The target is the MPN domain of UPF0758 protein CT0611 from Chlorobaculum tepidum.

Target sequence: KVKGARDVFEYMKGRIPDETKEHLFVLFLSTKNQILRHETITIGTLTASLIHPREIFKAAIRESAHSIILVHNHPSGDVQPSNADKQVTSILKKAGDLLQIELLDHVIVGNNDWFSFRDHALL

Starting nanobody, numbered sequentially along the chain: QVQLVETGGGLVQPGGSLRLSCTASGFPFRHFLMYWVRQAPGKGLEWLSEIDGHGSDTSYADSVKGRFTISRDNAKNTLYLQMNSLQPDDTAVYFCAKPGAGGDYGQPPSDYWGQGTQVTVSS

In silico complex, binder last:
Amino acid sequence: KVKGARDVFEYMKGRIPDETKEHLFVLFLSTKNQILRHETITIGTLTASLIHPREIFKAAIRESAHSIILVHNHPSGDVQPSNADKQVTSILKKAGDLLQIELLDHVIVGNNDWFSFRDHALL
Amino acid sequence: QVQLVETGGGLVQPGGSLRLSCTASGFPFRHFLMYWVRQAPGKGLEWLSEIDGHGSDTSYADSVKGRFTISRDNAKNTLYLQMNSLQPDDTAVYFCAKPGAGGDYGQPPSDYWGQGTQVTVSS
Repeated sequence: KVKGARDVFEYMKGRIPDETKEHLFVLFLSTKNQILRHETITIGTLTASLIHPREIFKAAIRESAHSIILVHNHPSGDVQPSNADKQVTSILKKAGDLLQIELLDHVIVGNNDWFSFRDHALL
Repeated sequence: QVQLVETGGGLVQPGGSLRLSCTASGFPFRHFLMYWVRQAPGKGLEWLSEIDGHGSDTSYADSVKGRFTISRDNAKNTLYLQMNSLQPDDTAVYFCAKPGAGGDYGQPPSDYWGQGTQVTVSS
């Protein structure tokens, strides 16, 4: 059902419990790009050291996910990626490629706006 | 359907200036990185410059840095290339381009560019 970053942004409306805090989510997708479910990975400032690919992909395998999408919010409303956002994306892209559970995109959401790593050629 | 239409090319003397425009339609322009490439007679494509969706981050090839300026007007869905201090080696067809043709997630994206506009720098 999800075709691109706009659909991800629309899905996340009303699903971020406390928008004053940074949340990282993973969406688990079927072969037909239907969202099976989403899961909160971290709450608080994103760093590469807080990301554990093993736990994310263990959950993806348990859900029988074909692919995943990362989403996080910037409480400031500015959707430009940080260096930490880029590092996390690179790590999970590599892990997904090895496990053949593709990371399709990383979407940053803010004040009625989004940034897509895929649509900026960063994936 | 994605459309990119380049205009503003023409014949100019060495040292002259031109401003190229690229009008975009069929996709959410402000959410995509855009870039310019050129193809000189008998040569391959040369990447020149790119600008992120919000217009805050730009980069340039060494061959044009300091002479060319990329910009965008998201309200008009228009990408620009200001070209100053033109030299005969700048003679080429200039194309604006977007990453991926707006394909759905899970489909291999390919870049799209328009028909191009001819720039000729000659005495």

Every structure here, and every verdict on whether an edit helps, hurts or leaves binding alone, is computed rather than measured.

## Variant 1

We begin with D52T, Y105M and G106W, and the nanobody is predicted to bind far more weakly. Originally, D52 in CDR2 hydrogen-bonds to target Q80, while Y105 in CDR3 nestles among target residues including K3, I69 and L104. Now no reliable pose emerges. Losing that tyrosine is a plausible cause, though it is not isolated.

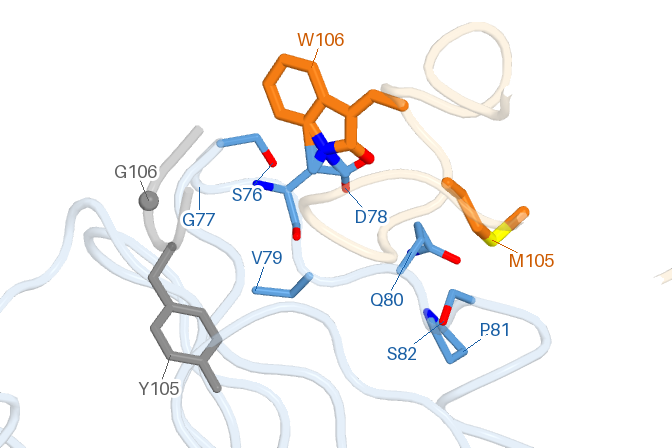
Y105M and G106W near target V79, Q80 and P81, with the old binder overlaid on the new pose, old side chains gray, new ones orange and target residues blue. Each close-up shows one of several predicted models, with close polar atoms joined by dashes; some don't hold up in repeat predictions, and the text doesn't count them.

## Variant 2

Back on the starting design, P28G with P109R underperforms badly in silico. Neither proline has a lasting target contact, yet the binder's placement becomes uncertain. Proline restricts the backbone, so perhaps loop shape suffers.

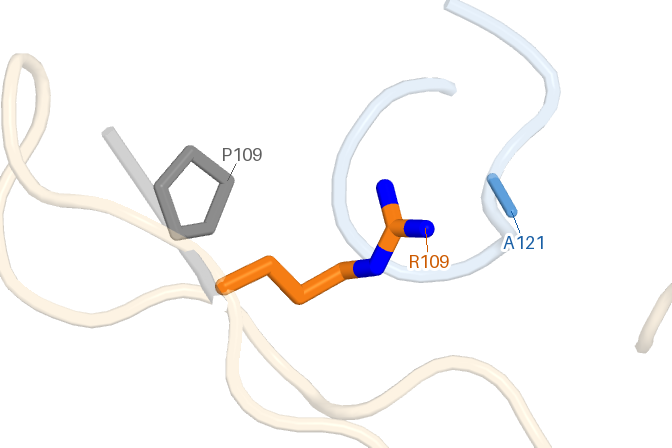
P109R beside target A121.

## Variant 3

H31N and D104W together are far inferior by the score. Beforehand, binder H31 rests on target W114, and binder D104 on target K3. Afterwards there is no dependable pose to tell us which edit matters.

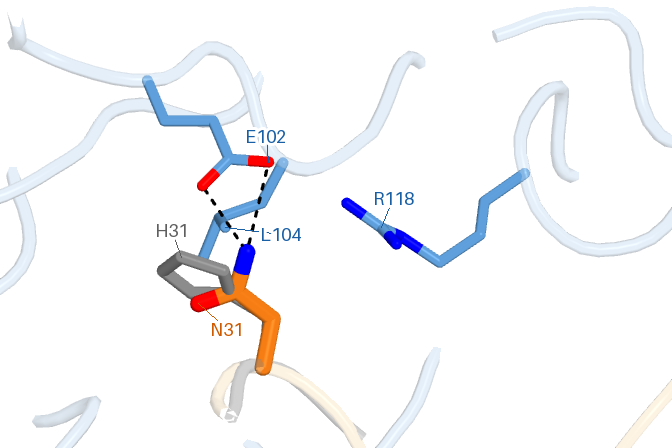
H31N near target E102, L104 and R118, with the old binder overlaid.

## Variant 4

H31Y and H54F are predicted to destabilize the complex severely. The histidines lie against target W114 and V79, respectively. Larger rings may not fit there, but the new pose is too uncertain to say.

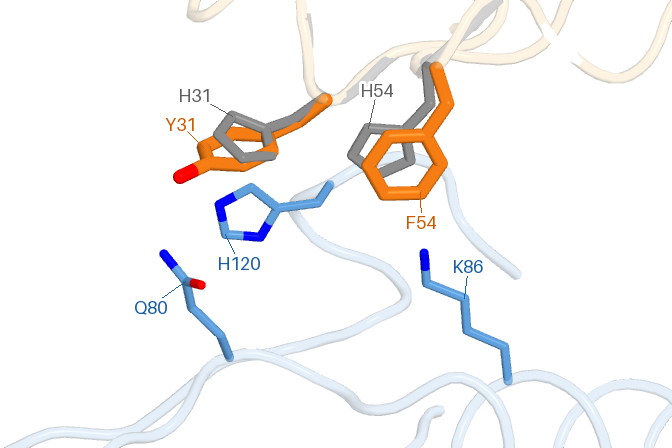
H31Y and H54F near target Q80, K86 and H120, with the old binder overlaid.

## Variant 5

D52Y with P109R is predicted to bind more tightly, and becomes the best design so far. Binder position 52 trades its hydrogen bond to target Q80 for packing against target F115 and H120, rings that plausibly suit an aromatic partner. Binder R109 now leans on target R118, despite their shared positive charge. Both edits carry forward.

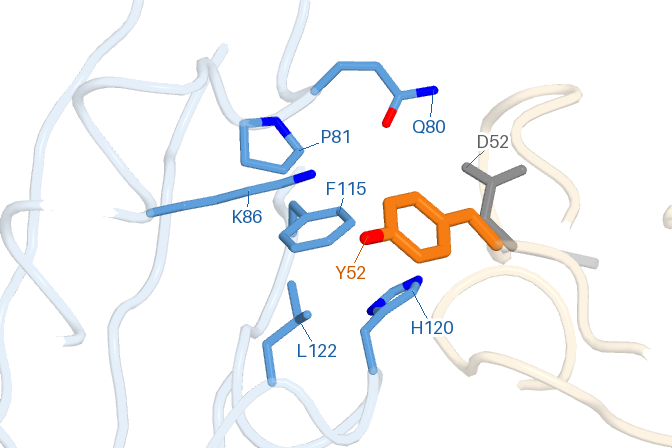
D52Y among target Q80, F115 and H120.

## Variant 6

Now take L33I, A101E and Y105I, which underperform by a wide margin in silico. Binder L33 pairs its backbone with target D119 and touches target H120, and binder Y105 hydrogen-bonds to target D105. Isoleucine lacks tyrosine's ring and hydroxyl, which may help explain why no convincing pose remains.

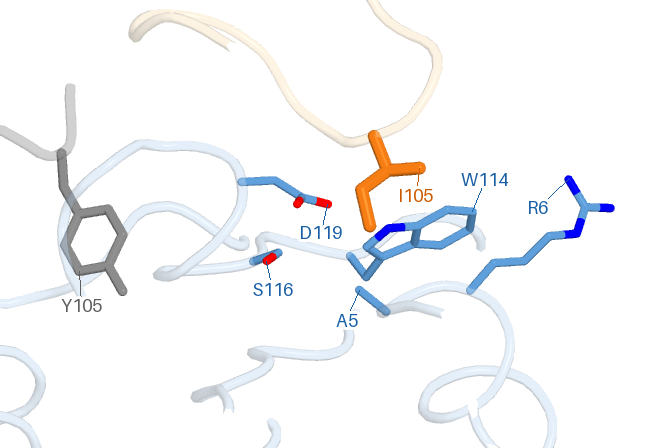
Y105I near target R6, W114 and D119, with the old binder overlaid.

## Variant 7

With A101D, D104W and R109D, the design is inferior by the score. Binder W104 reaches beyond target K3 to I69 and L104, the patch that binder Y105 occupies in the best design so far. Y105 loses its backbone pairing with target K3, and binder positions 103 and 109 give up contacts with target R118. The tryptophan seems to compete with its neighbour.

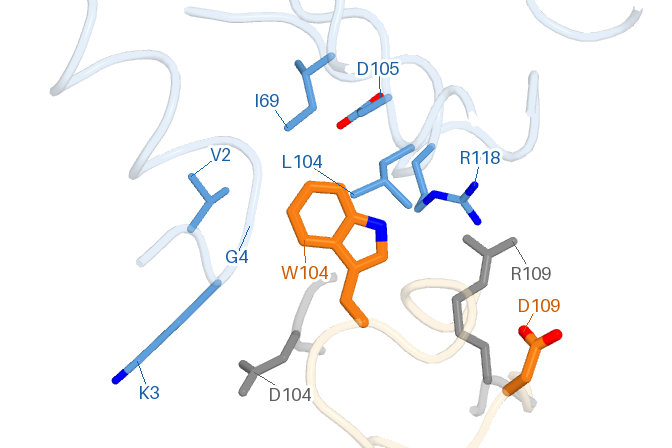
D104W and R109D with target K3, I69, L104 and R118.

## Variant 8

Y52I alone is predicted to bind more weakly. Isoleucine keeps contact with target H120 but not F115, and binder H54 comes off target V79. Tyrosine's longer, flatter side chain apparently spans this surface better.

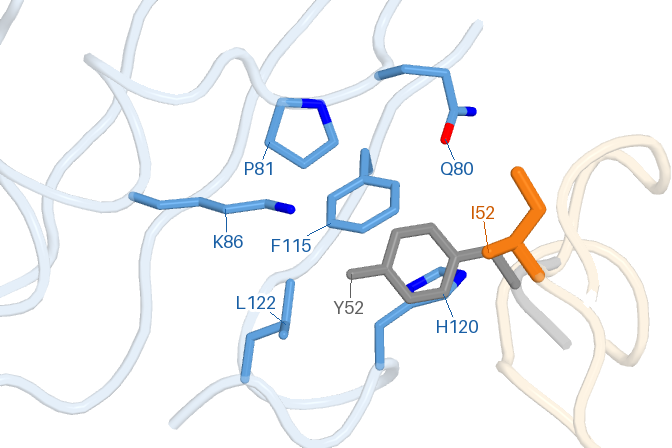
Y52I beside target F115 and H120.

## Variant 9

Y52D restores the original aspartate and is predicted to destabilize the complex greatly. The ring that lies against target F115 and H120 is gone, and no trustworthy pose remains. Binder R109 is still present, so it cannot deliver the gain of variant 5 by itself.

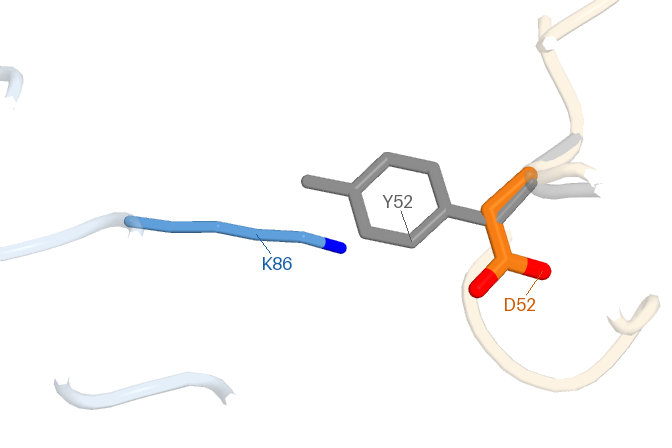
Y52D near target K86, with the old binder overlaid.

## Variant 10

D57S slightly outperforms the best design so far in silico, and we keep it. The aspartate only grazes target Q80, and serine has no lasting contact. Binder Y52 gains packing against target P81, so the benefit may be indirect.

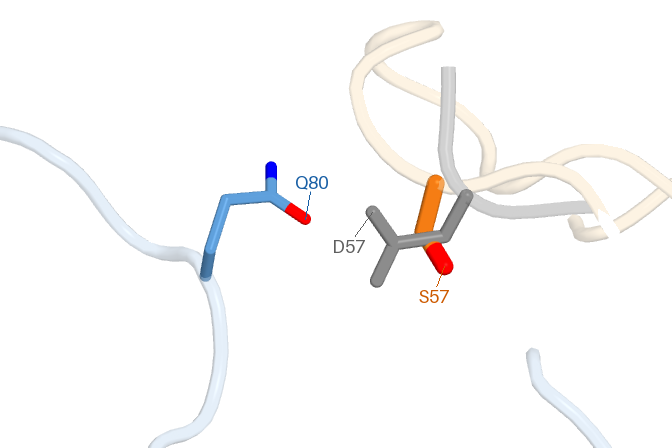
D57S near target Q80.

## Variant 11

Combining H31F, F32Y and A101K gives a design predicted to bind much more weakly. The old residues touch target W114, D119 and R118, respectively, and the variant finds no settled placement. Crowding in CDR1, or a lysine approaching that arginine, could be responsible.

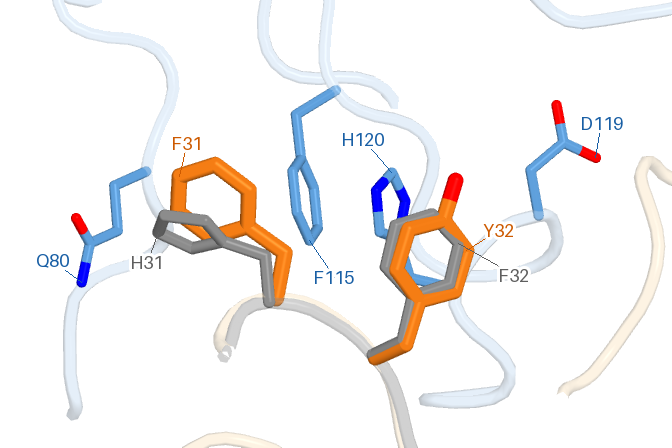
H31F and F32Y near target F115, D119 and H120, with the old binder overlaid.

## Variant 12

Y52D and R109P, both reversions, are inferior by the score. Binder D52 regains its hydrogen bond to target Q80 but gives up packing on target P81, F115 and H120, while P109 leaves target R118. A pose survives here, unlike in variant 9, hinting that D52 is better tolerated alongside proline than arginine, though binder position 57 also differs.

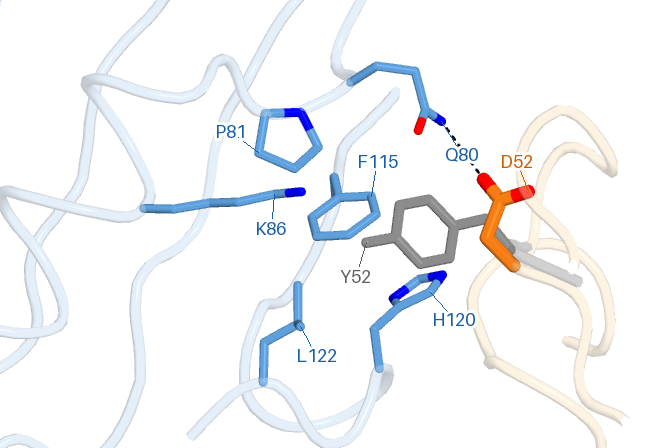
Y52D among target Q80, P81, F115 and H120.

## Variant 13

F32K with L33Y underperforms heavily in silico. Binder F32 and L33 normally cover target D119 and H120. Lysine might seem a natural partner for that aspartate, but this pair yields no credible pose, suggesting that shape matters here.

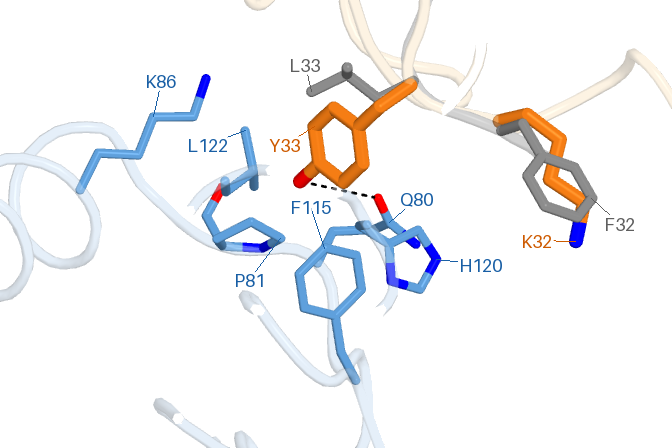
F32K and L33Y near target P81, F115 and H120, with the old binder overlaid.

## Variant 14

G53H, H54V and R109G are predicted to destabilize the complex substantially. Binder H53 picks up contacts with target D113, W114 and F115, but position 54 loses its hydrogen bond to target D113, and position 109 its contact with target R118. Binder Y52 also leaves target P81. The new contacts apparently fail to compensate.

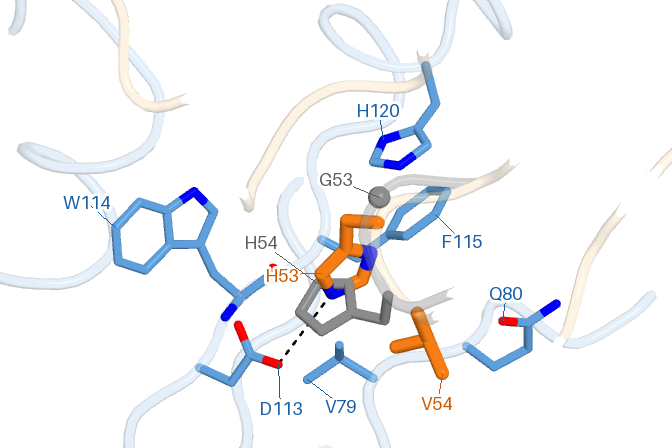
G53H and H54V with target D113, W114, F115 and H120.

## Variant 15

G106S leaves predicted binding about the same and is not kept. Serine adds a hydrogen bond to target N33, and binder D104 forms a salt bridge with target K1. Other hydrogen bonds to target N33, Q80 and R118 disappear, so the changes may cancel.

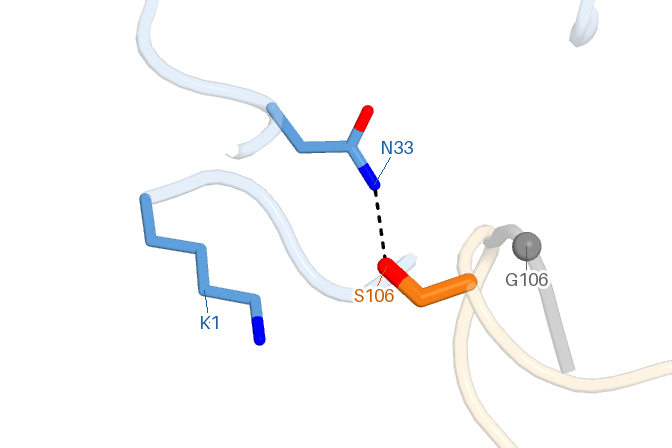
G106S with target K1 and N33.

## Variant 16

F32H is probably inferior by the score. Either ring sits against target D119, and binder H31 and H54 even gain hydrogen bonds. The contacts do not explain the likely decline.

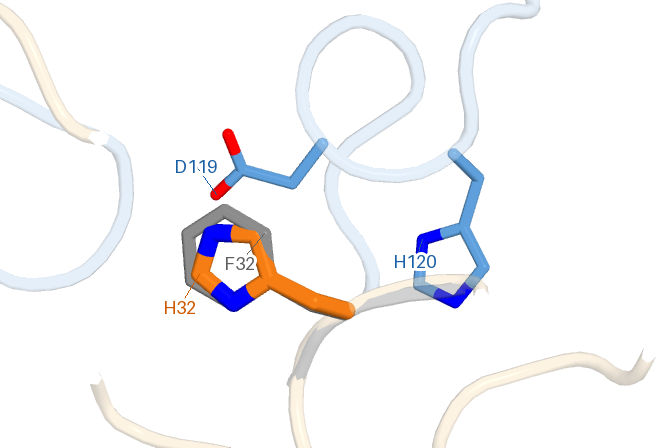
F32H beside target D119 and H120.

## Variant 17

P28S, G103Y and Q107I are predicted to stabilize the complex slightly, and all three carry forward. Binder position 103 exchanges a backbone hydrogen bond to target R118 for packing against target K3 and G4. Binder S28 just brushes target R6, I107 has no regular partner, and H31 gains a hydrogen bond to target D113. The new ring may contribute, but no variant separates these edits.

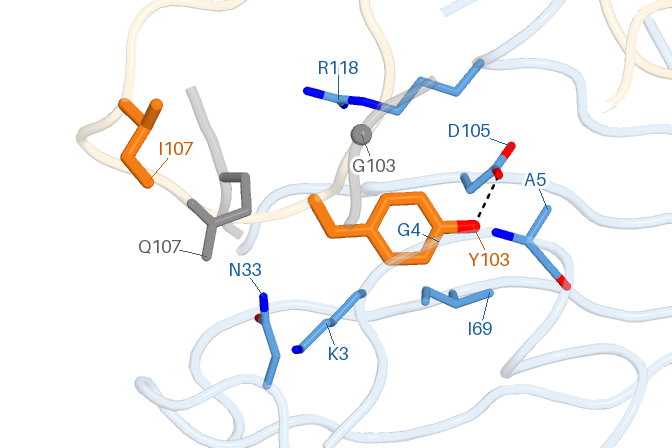
G103Y and Q107I near target K3, G4 and R118, with the old binder overlaid.

## Variant 18

With R30H, H31K and G102Y, the nanobody is predicted to bind far more weakly. Binder R30 forms a salt bridge with target D113, H31 hydrogen-bonds to the same residue, and the G102 backbone bonds to target R118. The variant has no clear pose. A shorter, mostly neutral histidine may forfeit the salt bridge, and tyrosine may crowd CDR3.

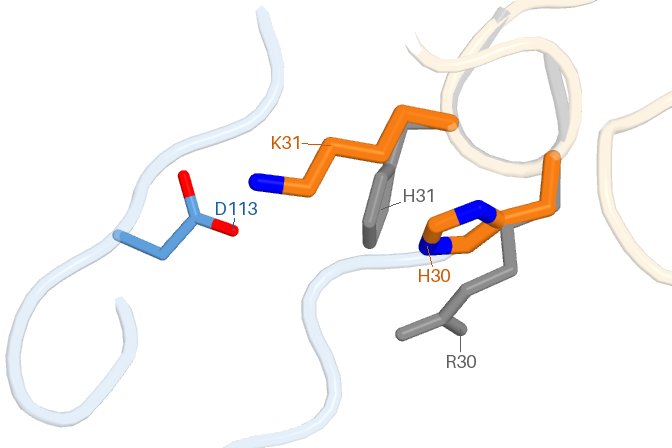
R30H and H31K near target D113, with the old binder overlaid.

## Variant 19

Y52L, H54L and R109Q underperform in silico. Binder L52 reaches target H120 but misses F115, echoing isoleucine. Binder L54 still touches target Q80, but its side chain cannot hydrogen-bond to target D113. Either loss could matter, while binder position 109 has no persistent contact before or after.

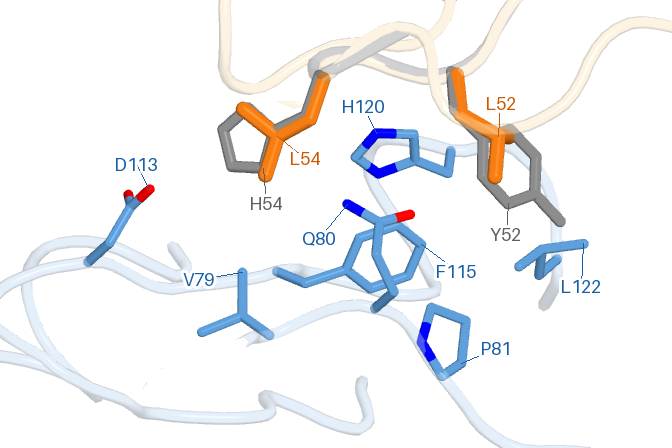
Y52L and H54L among target Q80, D113, F115 and H120.

## What this target wants

The best design overall is variant 17, carrying P28S, D52Y, D57S, G103Y, Q107I and P109R. It is far superior to the start by the score, with moderate confidence in its predicted interface.

Final sequence: QVQLVETGGGLVQPGGSLRLSCTASGFSFRHFLMYWVRQAPGKGLEWLSEIYGHGSSTSYADSVKGRFTISRDNAKNTLYLQMNSLQPDDTAVYFCAKPGAGYDYGIPRSDYWGQGTQVTVSS

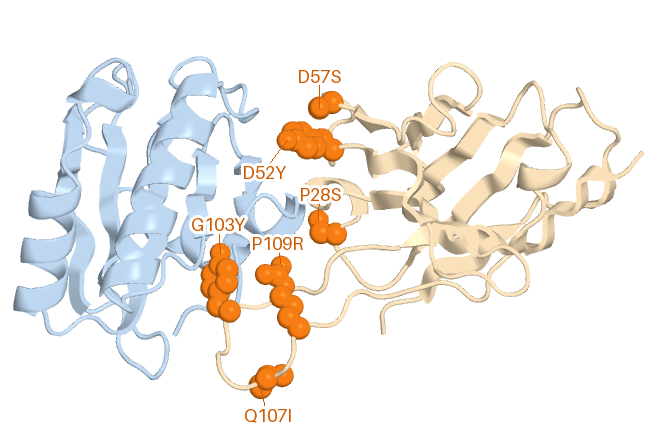
The final complex, with the target pale blue, the binder pale orange and side chains that differ from the start as orange spheres.

The predictions most clearly favor tyrosine at binder position 52, spanning target F115 and H120, over aliphatic or acidic replacements. They also favor a positive charge and hydrogen-bond donors around target D113, supplied by binder R30, H31 and H54. Hydrophobic F32 and L33 cover target D119 and H120, while the backbones of binder L33, G53 and G102 bond to target D119, H120 and R118, respectively.

In CDR3, the predictions favor a tyrosine against target K3 and G4. Binder Y105 fills that role initially and Y103 does in the final design, where Y105 is no longer among the main contacts. Serine is slightly preferred to aspartate at binder position 57.

They argue against replacing binder residues 30 to 33, enlarging G53 or G102, making position 54 nonpolar, or putting tryptophan at 104. Most of those warnings come from combined edits, so they apply more firmly to the combinations than to any single residue.